# Antibody substitutions against the Pescadillo BRCT domain

The target is the BRCT domain of the Pescadillo homolog from *Leishmania major*: KVRELFRGLTFFISREVPAKHFALVINACGGRVATDYVPSNITHVVVDRPALPPGMKKHDQLEYVQPQYIFDCLNARLVLPVTGYRI

The starting binder is an antibody Fv: VH: QVQLVQSGAEVKKPGASVKVSCKASGYDIEDEQLNWMRQAPGQGLEWMGWIIQAFELITYADKFQGRVTFTLDTSISTAYMELSRLRSDDTAVYYCARSDQDDDIYIEIIKIWGQGTLVTVSS VL: DVVMTQSPLSLPVTLGQPASISCRSSQSLLHTDGKNYLHWYLQKPGQSPQLLIYLASNRFSGVPDRFSGSGSGTDFTLKISRVEAEDVGVYYCMQSLHFPLTFGQGTKLEIK

Co-folded model of the target and the binder:
Amino acid sequence: KVRELFRGLTFFISREVPAKHFALVINACGGRVATDYVPSNITHVVVDRPALPPGMKKHDQLEYVQPQYIFDCLNARLVLPVTGYRI
Amino acid sequence: QVQLVQSGAEVKKPGASVKVSCKASGYDIEDEQLNWMRQAPGQGLEWMGWIIQAFELITYADKFQGRVTFTLDTSISTAYMELSRLRSDDTAVYYCARSDQDDDIYIEIIKIWGQGTLVTVSS
Amino acid sequence: DVVMTQSPLSLPVTLGQPASISCRSSQSLLHTDGKNYLHWYLQKPGQSPQLLIYLASNRFSGVPDRFSGSGSGTDFTLKISRVEAEDVGVYYCMQSLHFPLTFGQGTKLEIK
Repeated sequence: KVRELFRGLTFFISREVPAKHFALVINACGGRVATDYVPSNITHVVVDRPALPPGMKKHDQLEYVQPQYIFDCLNARLVLPVTGYRI
Repeated sequence: QVQLVQSGAEVKKPGASVKVSCKASGYDIEDEQLNWMRQAPGQGLEWMGWIIQAFELITYADKFQGRVTFTLDTSISTAYMELSRLRSDDTAVYYCARSDQDDDIYIEIIKIWGQGTLVTVSS
Repeated sequence: DVVMTQSPLSLPVTLGQPASISCRSSQSLLHTDGKNYLHWYLQKPGQSPQLLIYLASNRFSGVPDRFSGSGSGTDFTLKISRVEAEDVGVYYCMQSLHFPLTFGQGTKLEIK
């Protein structure tokens, strides 16, 4: 069901991303949005830039994705492979 | 200032339908999560579901699935809850309530409530 | 559905005295993000519910500091340090972690 689409997923939204609507969708679909960049507490990082923001250390266990990933998952009703959305 | 103003009390017979309106002022009704609750006389609160119109996301509590419909008319900033095939145990005060996001913690918080609409279902 | 159990259901209190209301959930309300998705509402006589406390312990804007919330997991408490006449009404806990959203039965606070 769409209300559990993002169950178990925790997203950190980079500051350049307009977070309000993404947070609304993530929460409505059973995901959560982190307030801090703490790699052990998150699964995905949403970045709307060609590269990671300055000072953001990349961690291999995290998925770094474009914001469109969230809406494409919603439209598909499925957690899509991240391959086409990676930074 | 955000306000939610609901339609007036209704008296219905079993088997009928009721449509309660909830008019928003002070924000774009489509951009936030709008909840519907009810409270039977002398009883506690029961969540019926929510709608987020901007993303076509509608969630009905399973108990009401198939009998309730949430809609919005954004041109007049008004939400509607329609409950069909009414029974006497549907007698309750019905509330719309707006969730708002706390930007510091990214959660939806139900904080703005309409004044309530009494629906009485009796023979 | 997650069952929310409040105690006491009726709470007569002398003005100026403390009050304490318990809420227990049938499932943990602690999410992996470290937050407890438990909220407290007050419904004053003839009024709609109003938010008092969100995420177990955060006072909503405009709520007097005599109100405090505590607890984690399945056990939560709302405390009023000194009850005033305006505090009369029915208090509800509500959880927003599990679907469907569910409320406690309510605790009616009255002045003796």

Numbering runs sequentially along each chain and follows no antibody scheme. Every structure and binding effect here is computed, and none is measured.

The site centres on a helical stretch of the target, from Ala19 to Cys29, whose largely nonpolar face meets the heavy-chain loops. Around it lie the target's positively charged Lys1, Arg3, Lys20 and Arg32, with the light chain touching both arginines. The starting design is the first running best.

## 1. Heavy-chain F55S and D100Y

Heavy-chain Phe55 rests against the target's His21, Leu24, Val25 and Phe71, while heavy-chain Asp100 has no steady partner. What do F55S and D100Y do together?

The variant is far less likely to bind, by the model, and finds no reliable placement. Small, polar serine probably leaves the nonpolar patch uncovered, though D100Y may share the blame.

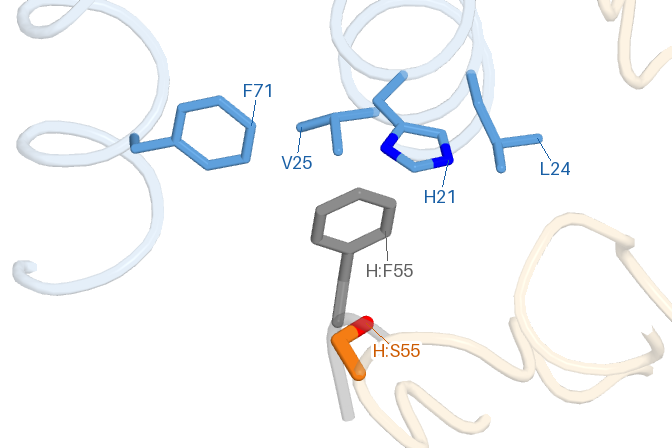
Heavy-chain F55S is overlaid on the earlier pose, with the old side chain gray, the new one orange, and target His21, Leu24, Val25 and Phe71 blue. Here and below, any dashes link polar atoms that lie close in one sampled model; only those that persist from model to model count as bonds in the text.

## 2. Heavy-chain Q33P and S99T

Heavy-chain Gln33 grazes target Leu24, and heavy-chain Ser99 makes no lasting target contact. How does a variant with Q33P and S99T fare?

It is expected to be a much weaker binder, and its pose is uncertain. The old contacts explain little. Proline restricts the backbone and might distort the loop, but its effect is not isolated.

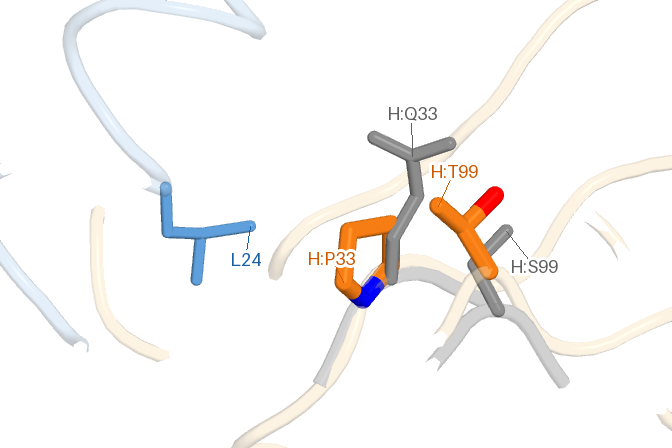
Heavy-chain Q33P and S99T appear with target Leu24.

## 3. Light-chain H31Y

Light-chain His31 lies against target Arg32. What follows from H31Y?

The modelled interaction gets much weaker, with no dependable arrangement of the complex. Tyrosine can stack on arginine, but its longer side chain may not fit here.

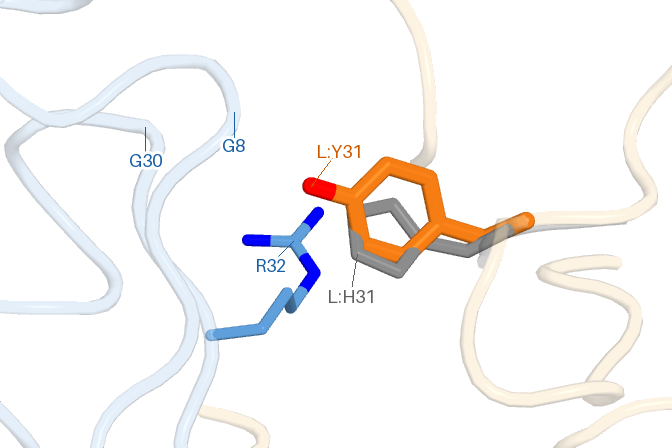
Light-chain H31Y is overlaid near target Gly8, Gly30 and Arg32.

## 4. Heavy-chain I52M

Heavy-chain Ile52 presses on target Leu24. Does I52M change the prediction?

It does: binding becomes far less likely, by the model, and the new contacts are unclear. Both residues are nonpolar, so shape probably matters, with flexible methionine replacing a compact, branched side chain.

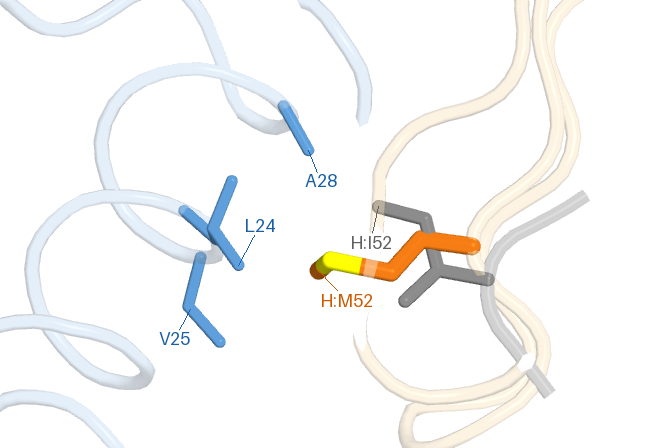
Heavy-chain I52M is shown beside target Leu24, Val25 and Ala28.

## 5. Heavy-chain I52M and light-chain Y37R

Heavy-chain Ile52 meets target Leu24, and light-chain Tyr37 meets target Arg32. What if I52M is paired with Y37R?

The pair is expected to give a much weaker binder than the running best, and no clear pose emerges. Y37R could repel target Arg32, but I52M alone already causes a large loss.

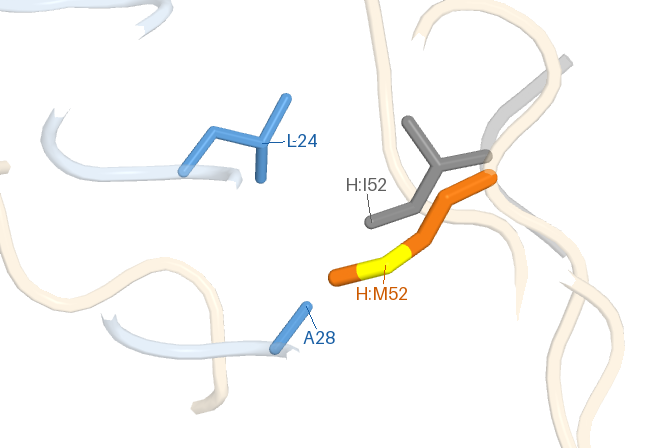
Heavy-chain I52M is overlaid near target Leu24 and Ala28.

## 6. Heavy-chain I105V

Heavy-chain Ile105 only brushes target Val33 and Thr35. What is the effect of I105V, which removes one carbon?

The modelled interaction becomes far weaker, and the antibody cannot be placed with confidence. Such light contacts do not explain so large a loss; bulk here may support the loop's shape.

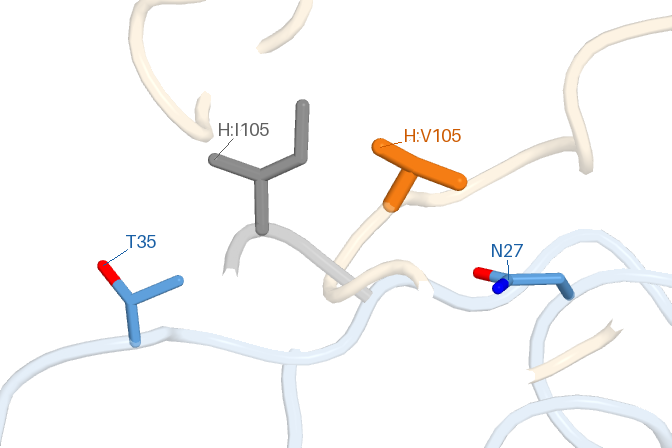
Heavy-chain I105V is overlaid near target Asn27 and Thr35.

## 7. Heavy-chain I52W

How does the design respond when I52W replaces heavy-chain Ile52, the neighbour of target Leu24?

By the model, it is much less likely to bind and lacks a settled pose. Tryptophan's double ring is probably too large for the space beside the helix.

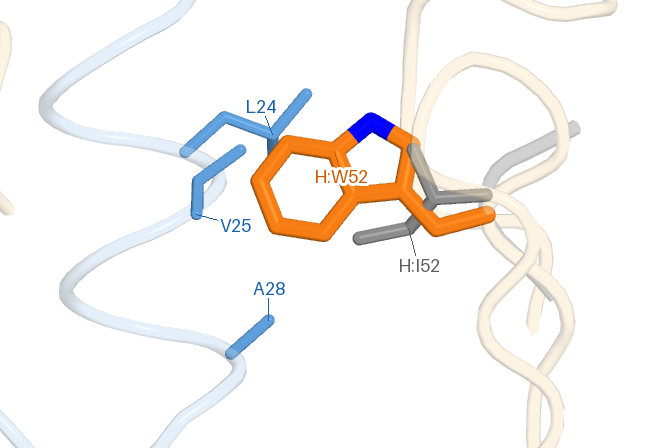
Heavy-chain I52W is overlaid near target Leu24, Val25 and Ala28.

## 8. Heavy-chain F55Y and light-chain H31F

Heavy-chain Phe55 covers the patch around target Val25, and light-chain His31 touches target Arg32. What comes of F55Y with H31F?

A much weaker binder is expected, with no trustworthy pose. A buried hydroxyl at heavy-chain 55 could be costly, as could losing histidine's small polar ring; this round cannot separate them.

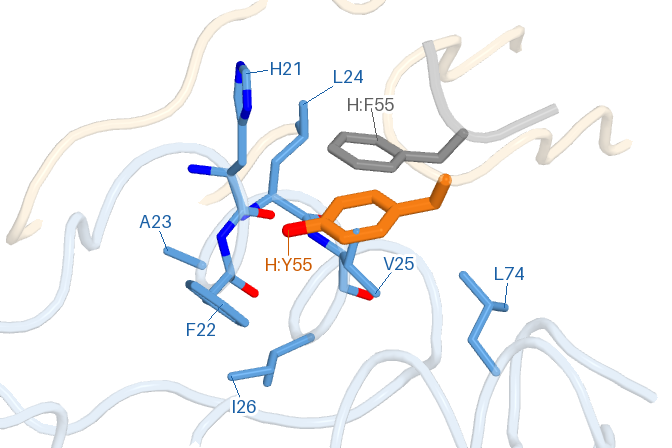
Heavy-chain F55Y is overlaid among target residues including His21, Leu24, Val25 and Leu74.

## 9. Heavy-chain Q101Y

Heavy-chain Gln101 hydrogen-bonds to the backbone of target Lys20. What happens with Q101Y?

The modelled interaction gets much stronger, and this variant becomes the running best. Tyr101 lies against target Lys20 and Ala23, while heavy-chain Tyr106 gives up its contact with that alanine. Covering lysine's hydrocarbon stem and alanine's methyl with a ring seems worth more than the hydrogen bond.

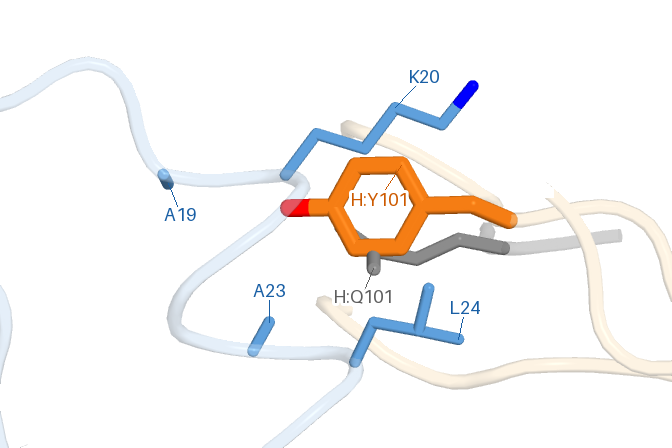
Heavy-chain Q101Y appears with target Ala19, Lys20, Ala23 and Leu24.

## 10. Heavy-chain D31R and F55R

Heavy-chain Asp31 skims target Leu24, which also belongs to the patch under heavy-chain Phe55. Where do D31R and F55R leave the design?

They leave it far less likely to bind, by the model, and without a reliable pose. Arginine's charge probably suits neither the nonpolar patch nor its positive surroundings, though either substitution could be responsible.

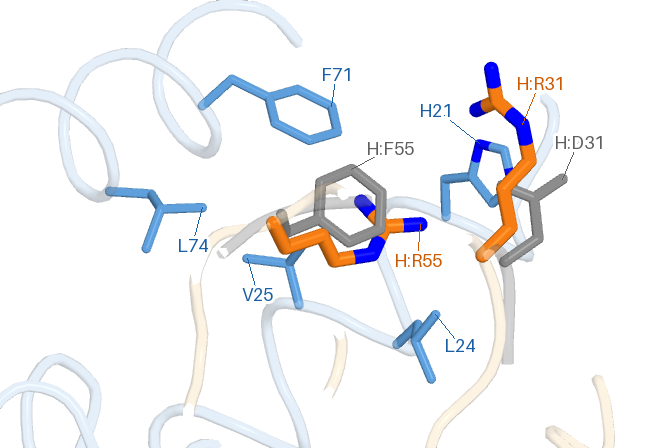
Heavy-chain F55R and D31R are overlaid near target His21, Leu24, Val25, Phe71 and Leu74.

## 11. Heavy-chain L57M

Heavy-chain Leu57 nestles among target Val2, Cys29 and Leu74. How does L57M compare?

It is expected to be a much weaker binder. Met57 keeps target Leu74 and reaches Ala28, but loses Val2 and Cys29. Leucine's forked end likely fills this hollow better than an unbranched chain.

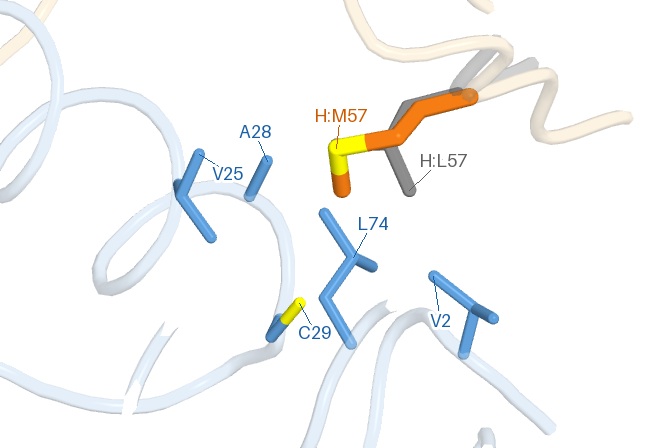
Heavy-chain L57M is shown with target Val2, Val25, Ala28, Cys29 and Leu74.

## 12. Heavy-chain D31E and I52L

Target Leu24 is touched faintly by heavy-chain Asp31 and more firmly by heavy-chain Ile52. What results from D31E with I52L?

The variant is more likely to bind, by the model, and both substitutions join the running best. Glu31 grazes target His21 and Leu24, Leu52 keeps the Leu24 contact, and heavy-chain Asp62 picks up a salt bridge to target Lys1. Leucine plausibly preserves the branched fit, but neither substitution can be credited alone.

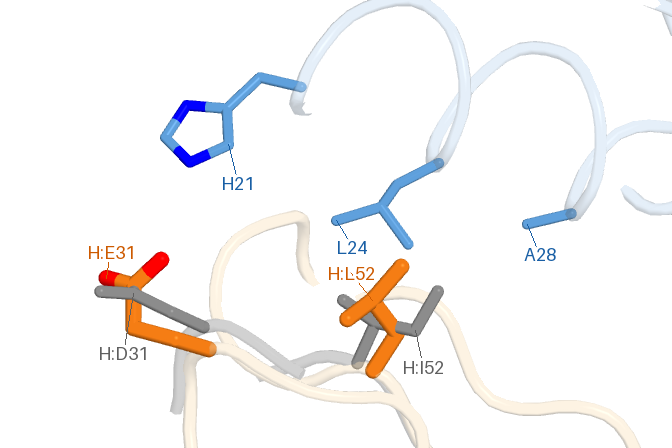
Heavy-chain I52L and D31E appear with target His21, Leu24 and Ala28.

## 13. Heavy-chain D104Q

Heavy-chain Asp104 just reaches target Thr35. What does removing its charge with D104Q do?

The modelled interaction stays about the same, so the running best stands. Gln104 touches target Thr35 just as lightly. Heavy-chain Asp62 loses its bridge to target Lys1, which suggests that this bridge contributes little.

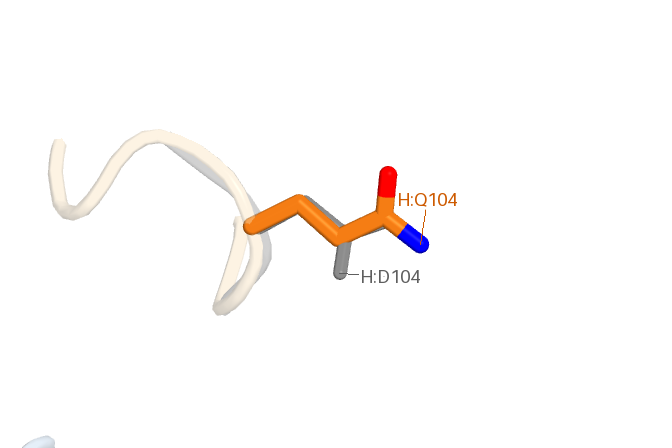
Heavy-chain D104Q is shown with no target residue near enough to draw.

## 14. Heavy-chain I105Y

Heavy-chain Ile105 has only glancing contact with target Val33 and Thr35. How does I105Y fare?

A stronger binder is expected, and it becomes the running best. Tyr105 settles against target Thr35, while light-chain His31 gains contact with target Thr10 and light-chain Asp33 with target Ala34. Taken with the valine result, this suggests that the position rewards bulk and reach.

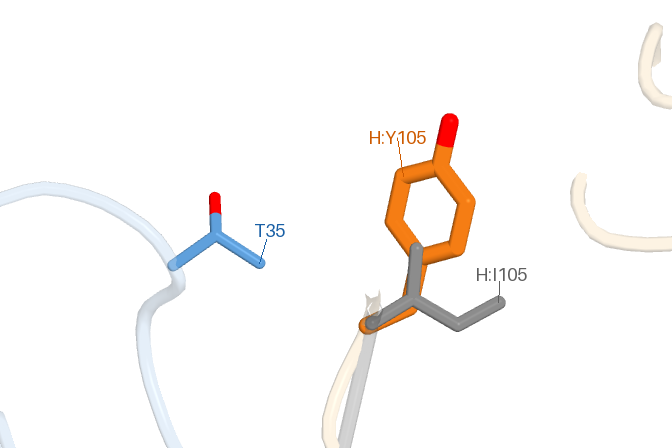
Heavy-chain I105Y is shown beside target Thr35.

## 15. Heavy-chain Y101I and light-chain F60A

Heavy-chain Tyr101 covers target Lys20 and Ala23, whereas light-chain Phe60 has no persistent target contact. What follows from Y101I with F60A?

The modelled interaction gets far weaker. Ile101 meets target Ala23 and Leu24 but leaves Lys20. Among other shifts, light-chain Tyr37 gains a hydrogen bond to target Arg32, while heavy-chain Leu57 loses target Cys29 and heavy-chain Asp62 its bridge to target Arg3. Losing the ring at 101 is a plausible cause, though F60A may contribute.

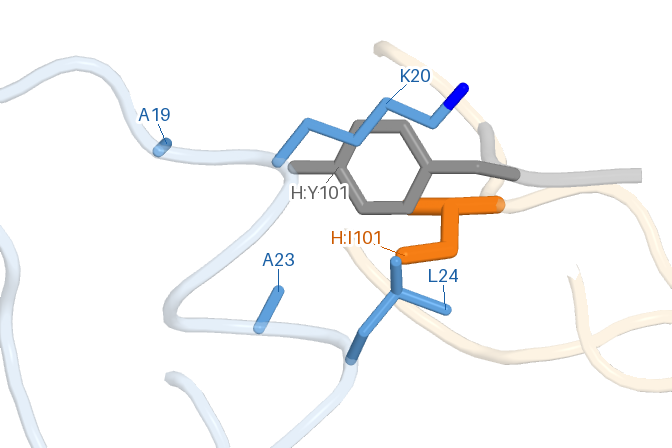
Heavy-chain Y101I appears with target Ala19, Lys20, Ala23 and Leu24.

## 16. Heavy-chain L52M and light-chain Y37W

In the running best, heavy-chain Leu52 only brushes target Leu24 and Ala28, and light-chain Tyr37 leans on target Arg32. What do L52M and Y37W bring?

Binding is much less likely, by the model. Met52 presses on target Leu24 and Trp37 on target Arg32, and the heavy chain gains other contacts. However, light-chain His31 leaves target Thr10, and light-chain Thr32 and Ser96 lose backbone hydrogen bonds to target Asn41 and Arg32, respectively. Tryptophan may displace these loops, but round 4 makes methionine suspect too.

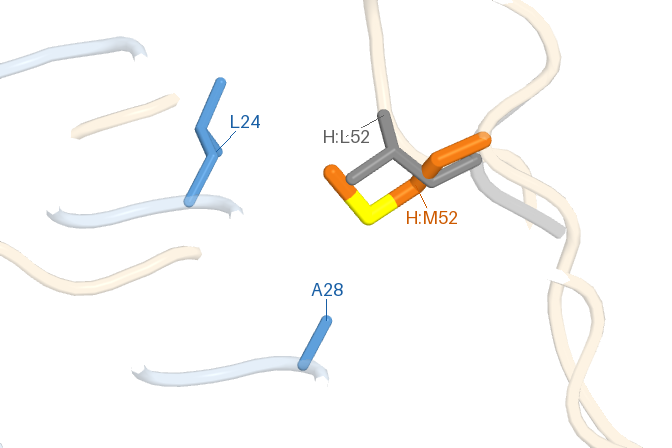
Heavy-chain L52M is shown with target Leu24 and Ala28.

## 17. Light-chain Y37M

Light-chain Tyr37 sets its ring against target Arg32. What does Y37M do by itself?

The variant is expected to be a weaker binder. Met37 makes no lasting target contact, and light-chain His31, Lys35 and Ser96 lose hold of target Thr10, Val33 and Arg32, respectively. The ring probably steadies both the arginine and the neighbouring loops.

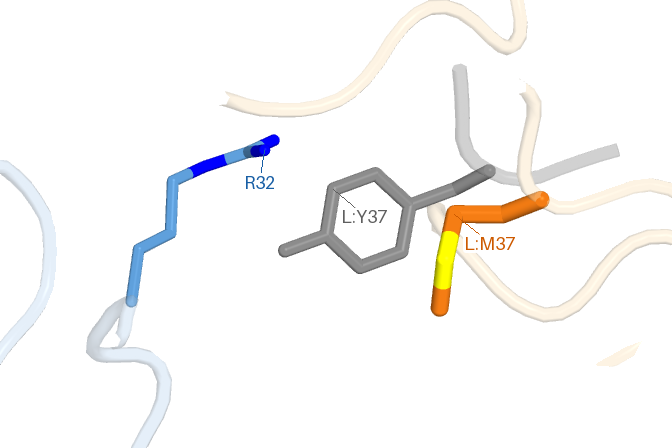
Light-chain Y37M appears beside target Arg32.

## The overall best and what the target wants

The best design comes from round 14 and carries heavy-chain D31E, I52L, Q101Y and I105Y. It is expected to be a much stronger binder than the start, and its interface is predicted with confidence.

Its sequence is: VH: QVQLVQSGAEVKKPGASVKVSCKASGYDIEEEQLNWMRQAPGQGLEWMGWILQAFELITYADKFQGRVTFTLDTSISTAYMELSRLRSDDTAVYYCARSDYDDDYYIEIIKIWGQGTLVTVSS VL: DVVMTQSPLSLPVTLGQPASISCRSSQSLLHTDGKNYLHWYLQKPGQSPQLLIYLASNRFSGVPDRFSGSGSGTDFTLKISRVEAEDVGVYYCMQSLHFPLTFGQGTKLEIK

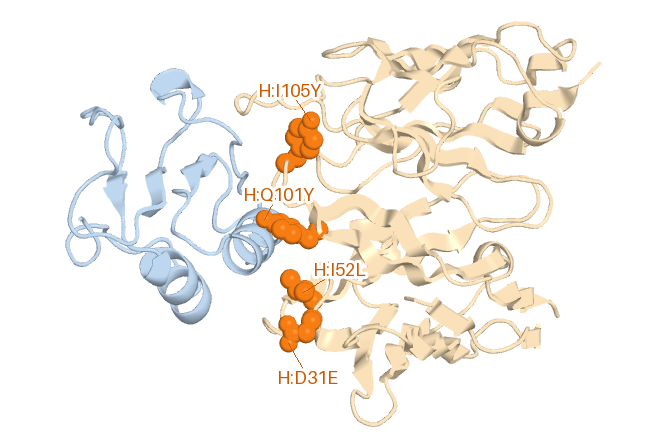
The whole final complex shows the target in pale blue and the binder in pale orange, with side chains that differ from the start as orange spheres.

On the heavy chain, the predictions favor closely fitted nonpolar side chains along the target's helix: phenylalanine at 55, leucine at 57, and branched leucine or isoleucine at 52. They prefer tyrosine at 101, over target Lys20 and Ala23, and at 105, against target Thr35. Heavy-chain Glu32 and Asp62 supply salt bridges to target Lys20 and Arg3, and heavy-chain Trp50 and Tyr106 add aromatic contacts, though no round varies these residues. On the light chain, the predictions favor keeping His31 and Tyr37 around target Arg32.

They argue against methionine at heavy-chain 52 or 57, tryptophan at 52 and valine at 105, and against tyrosine at light-chain 31 or methionine at light-chain 37. Polar or charged residues at heavy-chain 55 and isoleucine at heavy-chain 101 also look unfavorable, although that evidence comes only from paired substitutions.